Antibody side chains against a helical site on a Myb-like domain

How does an antibody cover a surface on which oily and acidic side chains lie side by side? Leucine, valine, isoleucine and phenylalanine gain from being shielded from water, while a buried glutamate or aspartate needs a polar partner to replace the water it loses. A largely helical site on a Myb-like domain-containing protein from Pentapetalae poses both problems at once.

Target sequence: MASMSSHGSGTWTVTQNKAFEKALAVYDQDTPDRWLNVAKAVGGKTAEEVKRHYALLVEDVKFIESGQVPFPYRTSGGGNQG

Starting antibody Fv: VH: QVQLQESGPGLVKPSETLSLTCTVSGFIIQYRTYHWVRQAPGKGLEWLGVITGRGKPNYNTPFTSRLTISVDTSKNQFSLKLSSVTAADTAVYYCARHHNRALDHWGQGTLVTVSS VL: EIVLTQSPDFQSVTPKEKVTITCRASQSVGSLLHWYQQKPDQSPKLLIKHVSTLMSGIPSRFSGSGSGTDFTLTINSLEAEDAATYYCQQSNRLPLTFGQGTKLEIK

Modelled complex:
Amino acid sequence: MASMSSHGSGTWTVTQNKAFEKALAVYDQDTPDRWLNVAKAVGGKTAEEVKRHYALLVEDVKFIESGQVPFPYRTSGGGNQG
Amino acid sequence: QVQLQESGPGLVKPSETLSLTCTVSGFIIQYRTYHWVRQAPGKGLEWLGVITGRGKPNYNTPFTSRLTISVDTSKNQFSLKLSSVTAADTAVYYCARHHNRALDHWGQGTLVTVSS
Amino acid sequence: EIVLTQSPDFQSVTPKEKVTITCRASQSVGSLLHWYQQKPDQSPKLLIKHVSTLMSGIPSRFSGSGSGTDFTLTINSLEAEDAATYYCQQSNRLPLTFGQGTKLEIK
Repeated sequence: MASMSSHGSGTWTVTQNKAFEKALAVYDQDTPDRWLNVAKAVGGKTAEEVKRHYALLVEDVKFIESGQVPFPYRTSGGGNQG
Repeated sequence: QVQLQESGPGLVKPSETLSLTCTVSGFIIQYRTYHWVRQAPGKGLEWLGVITGRGKPNYNTPFTSRLTISVDTSKNQFSLKLSSVTAADTAVYYCARHHNRALDHWGQGTLVTVSS
Repeated sequence: EIVLTQSPDFQSVTPKEKVTITCRASQSVGSLLHWYQQKPDQSPKLLIKHVSTLMSGIPSRFSGSGSGTDFTLTINSLEAEDAATYYCQQSNRLPLTFGQGTKLEIK
């Protein structure tokens, strides 16, 4: 039975997402316990699951913020050779 | 369930400023990105711009001089102001949320008519 | 700016037919290509993200394929409720862009 894996990043309830966002404001430093503490605050998710969920949020924000601000060294490699 | 709802005046006079608010229910918007998309009657979808929950916007090029998007995290709202409107700005305006690079939730849309 | 060109613009179809809609990008978008359905007087709805991942609640008659610059949305055995306008959209680069849309009507 493979139905459990059909959700991609797993199922997150509204309550879990709200708790997750609150926990990120509290546990805002990259300490060894960060993701364990976030997972405890969320409930029903592992430390690895919350870290992965965070990574997806960060990627969406990075895409929007980096696309507006050119960094001189970020994507200039095309100038070397055709 | 995440819900987005647009609000604002449905009629705006030419040369004035179109102003809309999107209210986001069910979560704090600090760590997400929020988009405005419009659709003129009988036409396709046009992406206007985005704001991050940290307040950093990015605008589609034709709108950079007229468009302001802002966020108020304490009210779970983000807003659109489009100045100097003409009849060409008549459209249904949608707010939407990004997740994993796709616009996974959309508001109902609100028709704004620019007319004398 | 990445331009997305859909084909066809419009198609009148009979129920049970297989429908294919194409989307061509002016430059590679990798797998960051998504499909939306918009029924009359409704908001767009995300059908498929990342080329081929069906969103929860979307019937299995919908599928997506492609990579790079050439993408296809397929509706296998069209139903009357599928009468709508379909849009592809890329999120590889800002500004986000949509195809011009493909309107499907039921005969």

All structures and binding outcomes here are computational estimates, and none has been measured. Heavy-chain residues carry the prefix H:, light-chain residues L:, and target residues no prefix. Numbering runs sequentially along each chain and follows no antibody scheme.

In the starting model, H:Tyr31 of CDR-H1 rests on Leu24 and Leu57, and H:Arg32 forms a salt bridge with Glu21. H:Thr33, CDR-H2 and CDR-L3 together cover Val61, Phe63 and Ile64. CDR-H2 also gives Glu65 polar partners, and the CDR-H3 backbone hydrogen-bonds to Asp60. Each mutant is built on the running best, initially this design, and compared with it.

1. H:V50I/L:S91D is expected to be a weaker binder. In the start, H:Val50 of CDR-H2 lies against Ile64, and L:Ser91 of CDR-L3 grazes Phe63. The mutant cannot be placed reliably on the target, so its contacts are unknown. The extra carbon may crowd Ile64, or aspartate may sit poorly beside an aromatic ring.

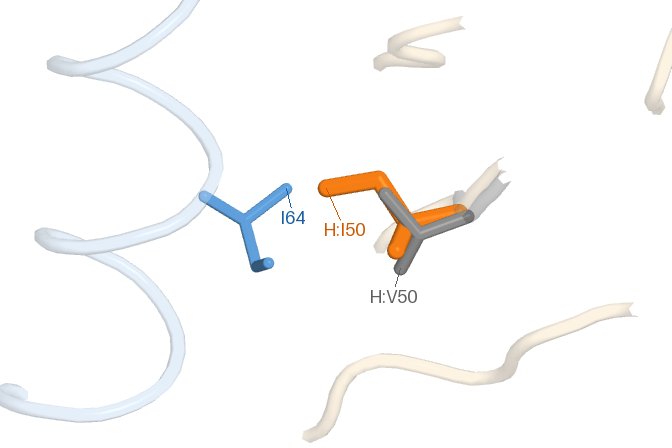
H:V50I is overlaid on the earlier pose near Ile64, with the old side chain gray, the new one orange and the target blue. In every panel, a dashed line is a polar contact in that particular model; the text follows the consensus of the predictions, so the two can differ.

2. With H:Y31D/L:L96R, predicted binding is far weaker. H:Tyr31 covers Leu24 and Leu57 in the start, while L:Leu96 of CDR-L3 meets Phe63. No dependable pose emerges, but both mutations put a charge where a hydrophobic contact was, and the cost of stripping water from those charges is a plausible cause.

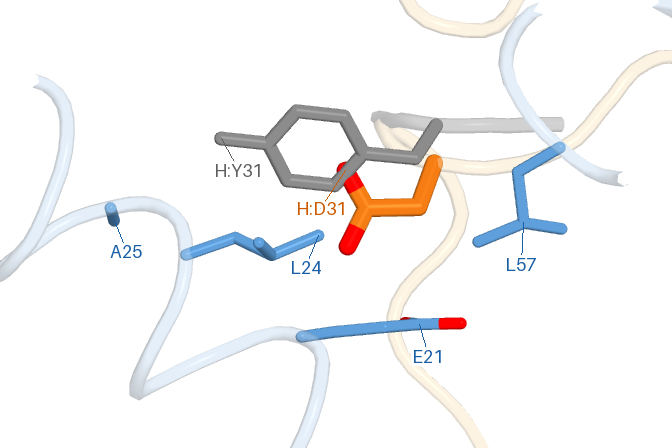
H:Y31D is laid onto the earlier pose beside Glu21, Leu24, Ala25 and Leu57.

3. The calculation disfavors H:T33M/L:L94W. Both original residues touch Ile64, with H:Thr33 also reaching Val61 and L:Leu94 reaching Phe63. Two larger side chains may overfill this shared space, although the mutant's placement is too uncertain to confirm it.

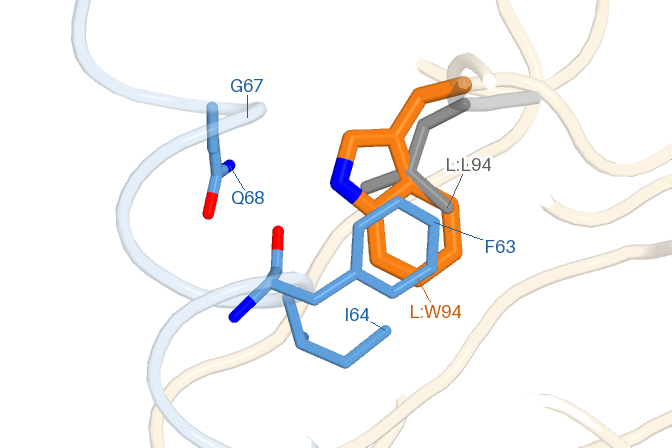
L:L94W is superposed on the earlier pose with Phe63, Ile64, Gly67 and Gln68.

4. H:F27R/H:T52N is expected to hurt. H:Phe27 of CDR-H1 only brushes Glu21 in the start, whereas H:Thr52 of CDR-H2 lies against Ile64 and Glu65 and hydrogen-bonds to the latter. Asparagine can hydrogen-bond too, but lacks threonine's methyl group and may suit this mixed surface less well. Without a trustworthy pose, that remains conjecture.

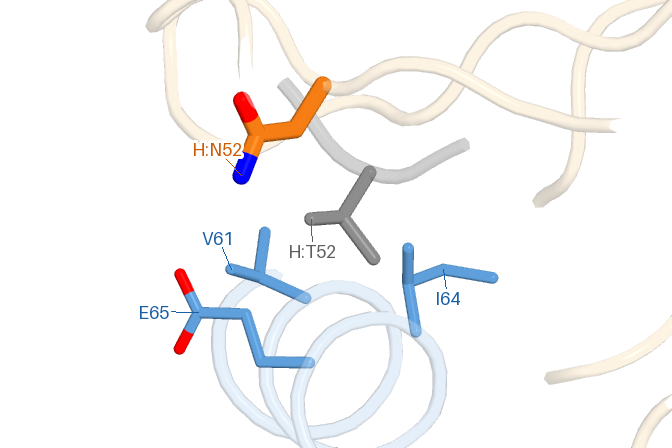
H:T52N is shown with Val61, Ile64 and Glu65.

5. H:T33R/H:N58L is strongly disfavored by the calculation. H:Asn58 of CDR-H2 makes only glancing contact with Ile64, Gly67 and Gln68, while H:Thr33 sits directly on Val61 and Ile64. A long, charged arginine seems a poor match for that nonpolar pair, though the mutant has no reliable geometry and neither mutation is tested alone.

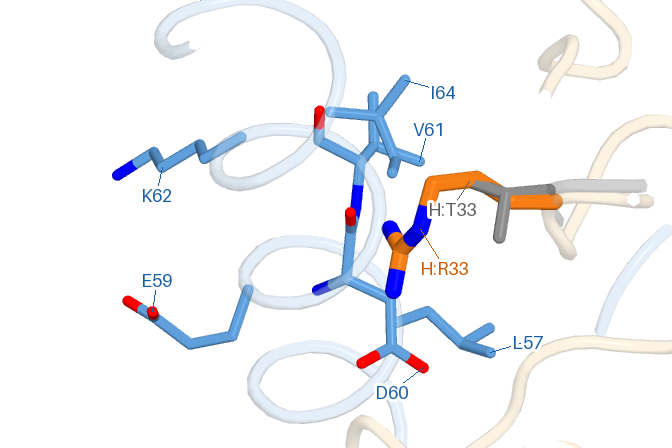
H:T33R is overlaid on the earlier pose among Leu57, Asp60, Val61 and Ile64.

6. H:R54H/H:H98M is expected to be a stronger binder and becomes the running best. In CDR-H3, H:His98 hardly reaches Asp60, but the flexible, nonpolar H:Met98 settles against both Asp60 and Phe63. In CDR-H2, H:His54 replaces the salt bridge to Glu65 with a hydrogen bond. The antibody shifts, bringing H:Ile28 onto Ala25 and costing H:Lys56 its hydrogen bond to the Glu65 backbone. Fuller packing may explain the gain, but this comparison cannot divide the credit.

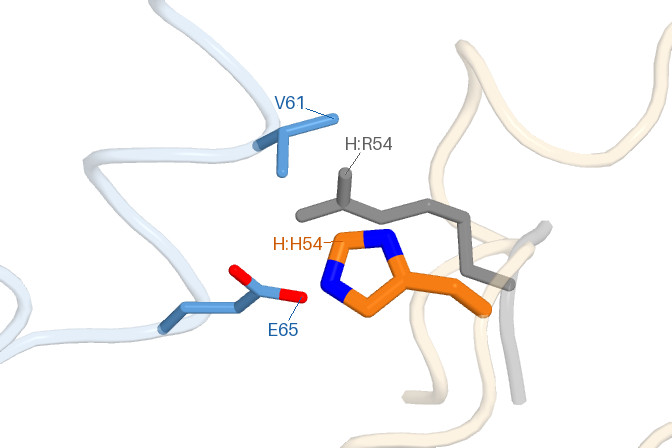
H:R54H appears beside Val61 and Glu65.

7. Predicted binding is weaker for H:T33I/L:S91Y. H:Ile33 keeps the contacts with Val61 and Ile64 and adds Asp60, while L:Tyr91 touches Phe63 as lightly as serine does. Nearby, H:Met98 trades Phe63 for Ile64. The contacts give no clear explanation, although extra bulk at H:33 may disturb its neighbors, which would also fit the methionine and arginine results there.

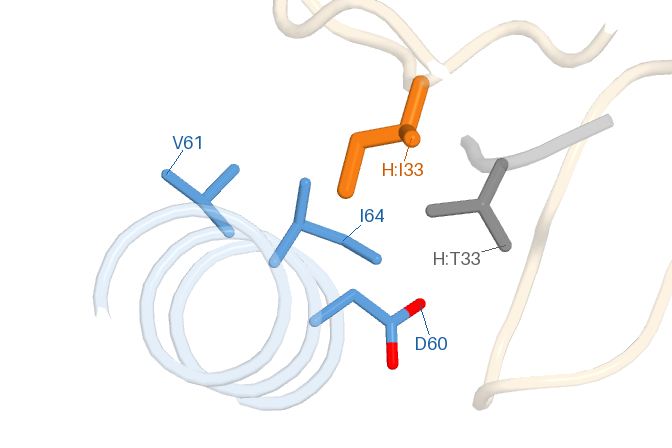
H:T33I is drawn with Asp60, Val61 and Ile64.

8. H:R97N/L:N92F/L:L94Y is expected to be a much weaker binder. In the running best, H:Arg97 of CDR-H3 forms a salt bridge with Glu21, L:Asn92 skims Phe63, and L:Leu94 covers Phe63 and Ile64. The mutant loses a charge, gains two rings in CDR-L3 and has no dependable pose. Tyrosine at L:94, like tryptophan earlier, may fit less well than leucine, but the three effects cannot be separated.

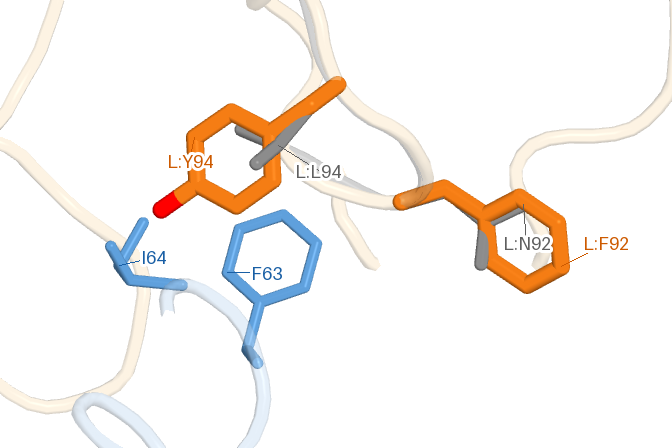
L:L94Y and L:N92F are laid onto the earlier pose near Phe63 and Ile64.

9. The calculation favors H:I28L/H:R32D/H:H54R, and all three are carried forward alongside H:Met98. H:Arg54 restores the salt bridge to Glu65. As the pose shifts, H:Leu28 gives up isoleucine's contact with Ala25 to lie against Glu21 and form a backbone hydrogen bond with it. H:Phe27 now reaches Asn17, and H:Tyr31 reaches Glu21. There are apparent costs: H:Asp32 loses arginine's salt bridge and its Leu57 contact and puts a like charge near Glu21, while H:Arg97 also loses its bridge. A favored combination need not be favorable in every part.

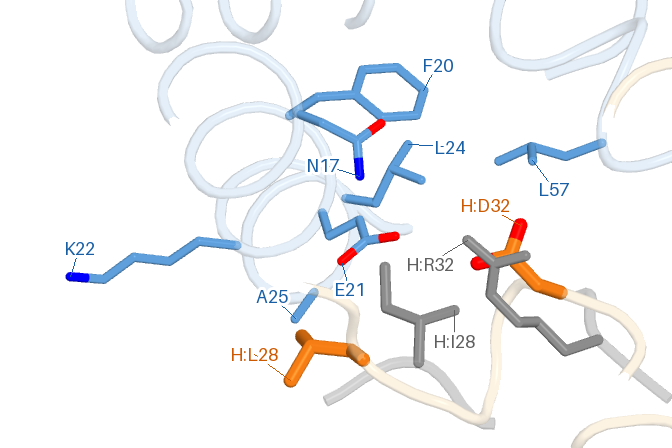
H:R32D and H:I28L are shown with Asn17, Glu21, Leu24, Ala25 and Leu57.

10. H:H99E/L:T53E is expected to weaken binding. H:His99 of CDR-H3 rests on Leu56, whereas H:Glu99, in an altered pose, only grazes His53 and Asp60. Position L:53 in CDR-L2 has no consistent target contact with either side chain. Lost packing and an added negative charge near Asp60 are reasonable suspects.

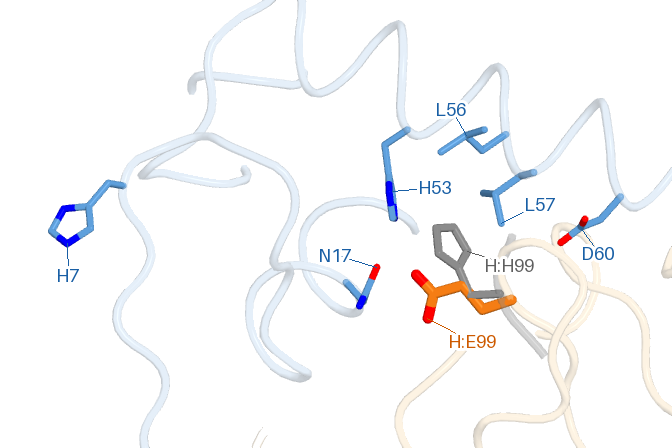
H:H99E appears with His53, Leu56, Leu57 and Asp60.

11. Predicted binding is stronger with H:I29S/H:D32R, which becomes the running best. H:Ile29 has no stable contact, but H:Ser29 hydrogen-bonds to Glu21. Restoring H:Arg32 removes the like charge and recovers contact with Leu57, though not the salt bridge. The pose adjusts so that H:Phe27 gains Lys18, H:Tyr31 gains Leu57, and H:Leu28 lets go of Glu21. Both mutations plausibly give that glutamate more suitable surroundings, and neither can be credited alone.

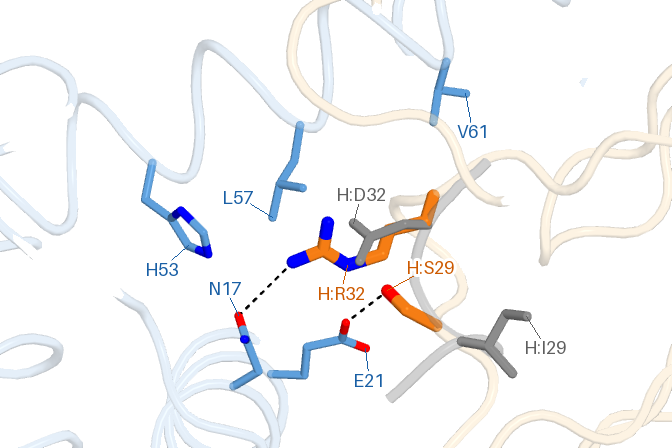
H:D32R and H:I29S are drawn with Asn17, Glu21, His53, Leu57 and Val61.

12. H:Y31V/H:R101K/L:R93I is disfavored by the calculation. H:Val31 retains Leu24 and Leu57 but exchanges Glu21 for Tyr54. In CDR-H3, H:Lys101 keeps the Phe63 contact and the backbone hydrogen bond to Asp60, while its salt bridge moves from Glu59 to Asp60. Position L:93 stays at the fringe of Phe63. In the shifted pose, H:Phe27 leaves Asn17 and Lys18 for Lys22, H:Ser29 presses on Glu21, and H:Arg32 swaps Leu57 for a bridge to Glu21. The new salt bridges apparently do not repay what is lost.

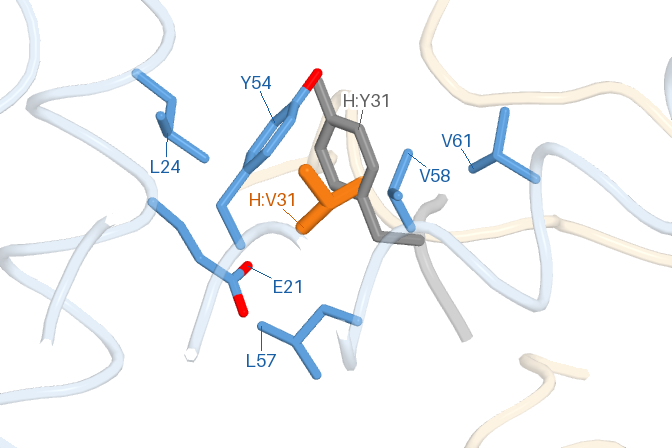
H:Y31V is shown among Glu21, Leu24, Tyr54 and Leu57.

13. For H:Y31T/L:N92T, predicted binding is far weaker. H:Thr31 hydrogen-bonds to Glu21 and touches Tyr54 and Leu57, but lacks tyrosine's contact with Leu24. Either residue at L:92 merely brushes Phe63. The antibody moves, and H:Thr52 gains Val61 while H:Phe27 loses Asn17 and H:Arg101 loses its bridge to Glu59. One inference is that the broad tyrosine ring helps to seat the whole antibody.

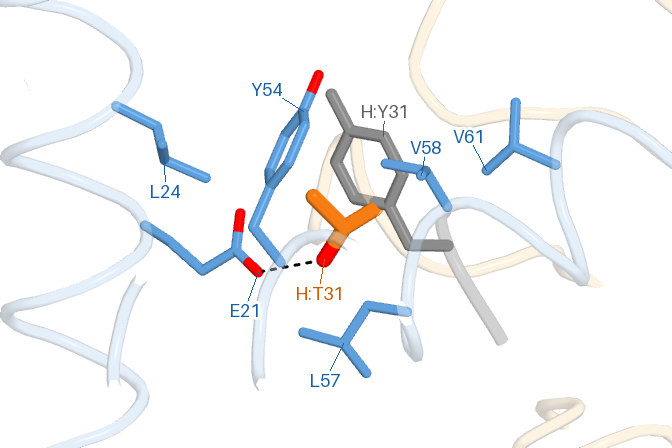
H:Y31T appears with Glu21, Leu24, Tyr54 and Leu57.

14. H:F27W/H:S29G/H:R32I is expected to hurt. H:Trp27 covers Asn17, Lys18 and Glu21 as phenylalanine does and adds a hydrogen bond to Glu21, while a change of pose brings H:Tyr31 onto Tyr54. However, H:Gly29 loses serine's hydrogen bond to Glu21, and the shorter H:Ile32 scarcely reaches Leu57. These losses may outweigh anything tryptophan offers.

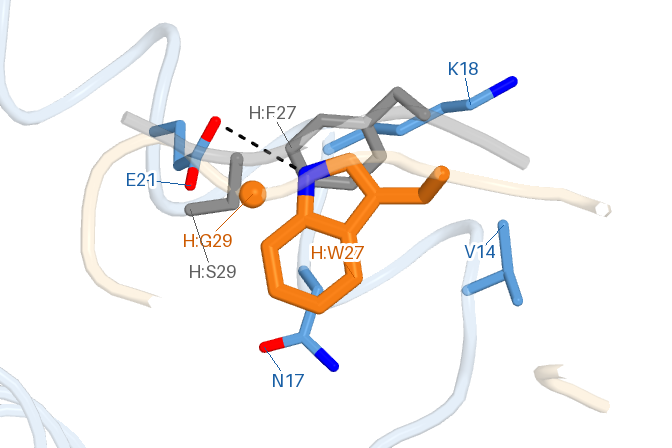
H:F27W and H:S29G are drawn beside Val14, Asn17, Lys18 and Glu21.

15. H:Y31I/H:N100G/L:N92W is expected to be a weaker binder. H:Ile31 holds Glu21 and Leu57 but loses Leu24. H:Gly100 in CDR-H3 preserves the hydrogen bond to Asp60, which comes from the backbone, and L:Trp92 reaches Val69 and Arg74 where asparagine only skims Phe63. With the pose displaced, H:Thr52 loses its hydrogen bond to Glu65 and H:Arg101 its bridge to Glu59. New contact at the edge seems not to compensate.

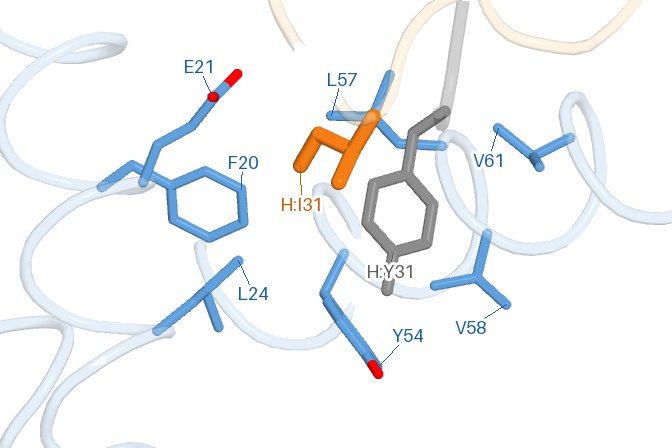
H:Y31I is shown with Phe20, Glu21, Leu24, Tyr54 and Leu57.

The overall best is mutant 11, which differs from the start by H:I28L/H:I29S/H:H98M, since H:32 and H:54 have both returned to arginine. Its predicted binding is far stronger than the start's, and its interface is modelled with moderate confidence.

Final sequence: VH: QVQLQESGPGLVKPSETLSLTCTVSGFLSQYRTYHWVRQAPGKGLEWLGVITGRGKPNYNTPFTSRLTISVDTSKNQFSLKLSSVTAADTAVYYCARMHNRALDHWGQGTLVTVSS VL: EIVLTQSPDFQSVTPKEKVTITCRASQSVGSLLHWYQQKPDQSPKLLIKHVSTLMSGIPSRFSGSGSGTDFTLTINSLEAEDAATYYCQQSNRLPLTFGQGTKLEIK

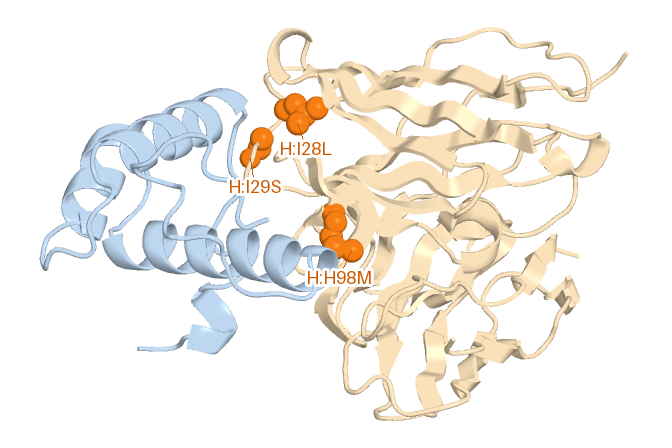
The final complex shows the target in pale blue and the antibody in pale orange, with side chains that differ from the start as orange spheres.

The predictions favor a binder that covers this target's nonpolar side chains closely and offers polar partners to the acids around them. In CDR-H1, that means an aromatic H:Tyr31 across Glu21, Leu24 and Leu57, H:Phe27 along Asn17, Lys18 and Glu21, a small hydrogen-bond donor at H:29 for Glu21, and the long H:Arg32 against Leu57. Around Val61, Phe63 and Ile64, they favor the modest sizes of H:Thr33, H:Val50, H:Thr52, L:Leu94 and L:Leu96, with H:Thr52 also hydrogen-bonding to Glu65. In CDR-H3, they favor flexible H:Met98 against Asp60, backbone hydrogen bonds to the same aspartate, and H:Arg101 spanning Glu59 and Phe63.

The calculations disfavor combinations that shrink H:Tyr31, enlarge H:Thr33, put an aromatic ring at L:94, or bring new charges onto the nonpolar contacts. Because every mutant carries several mutations, these preferences are inferred from combinations and are not established for single residues.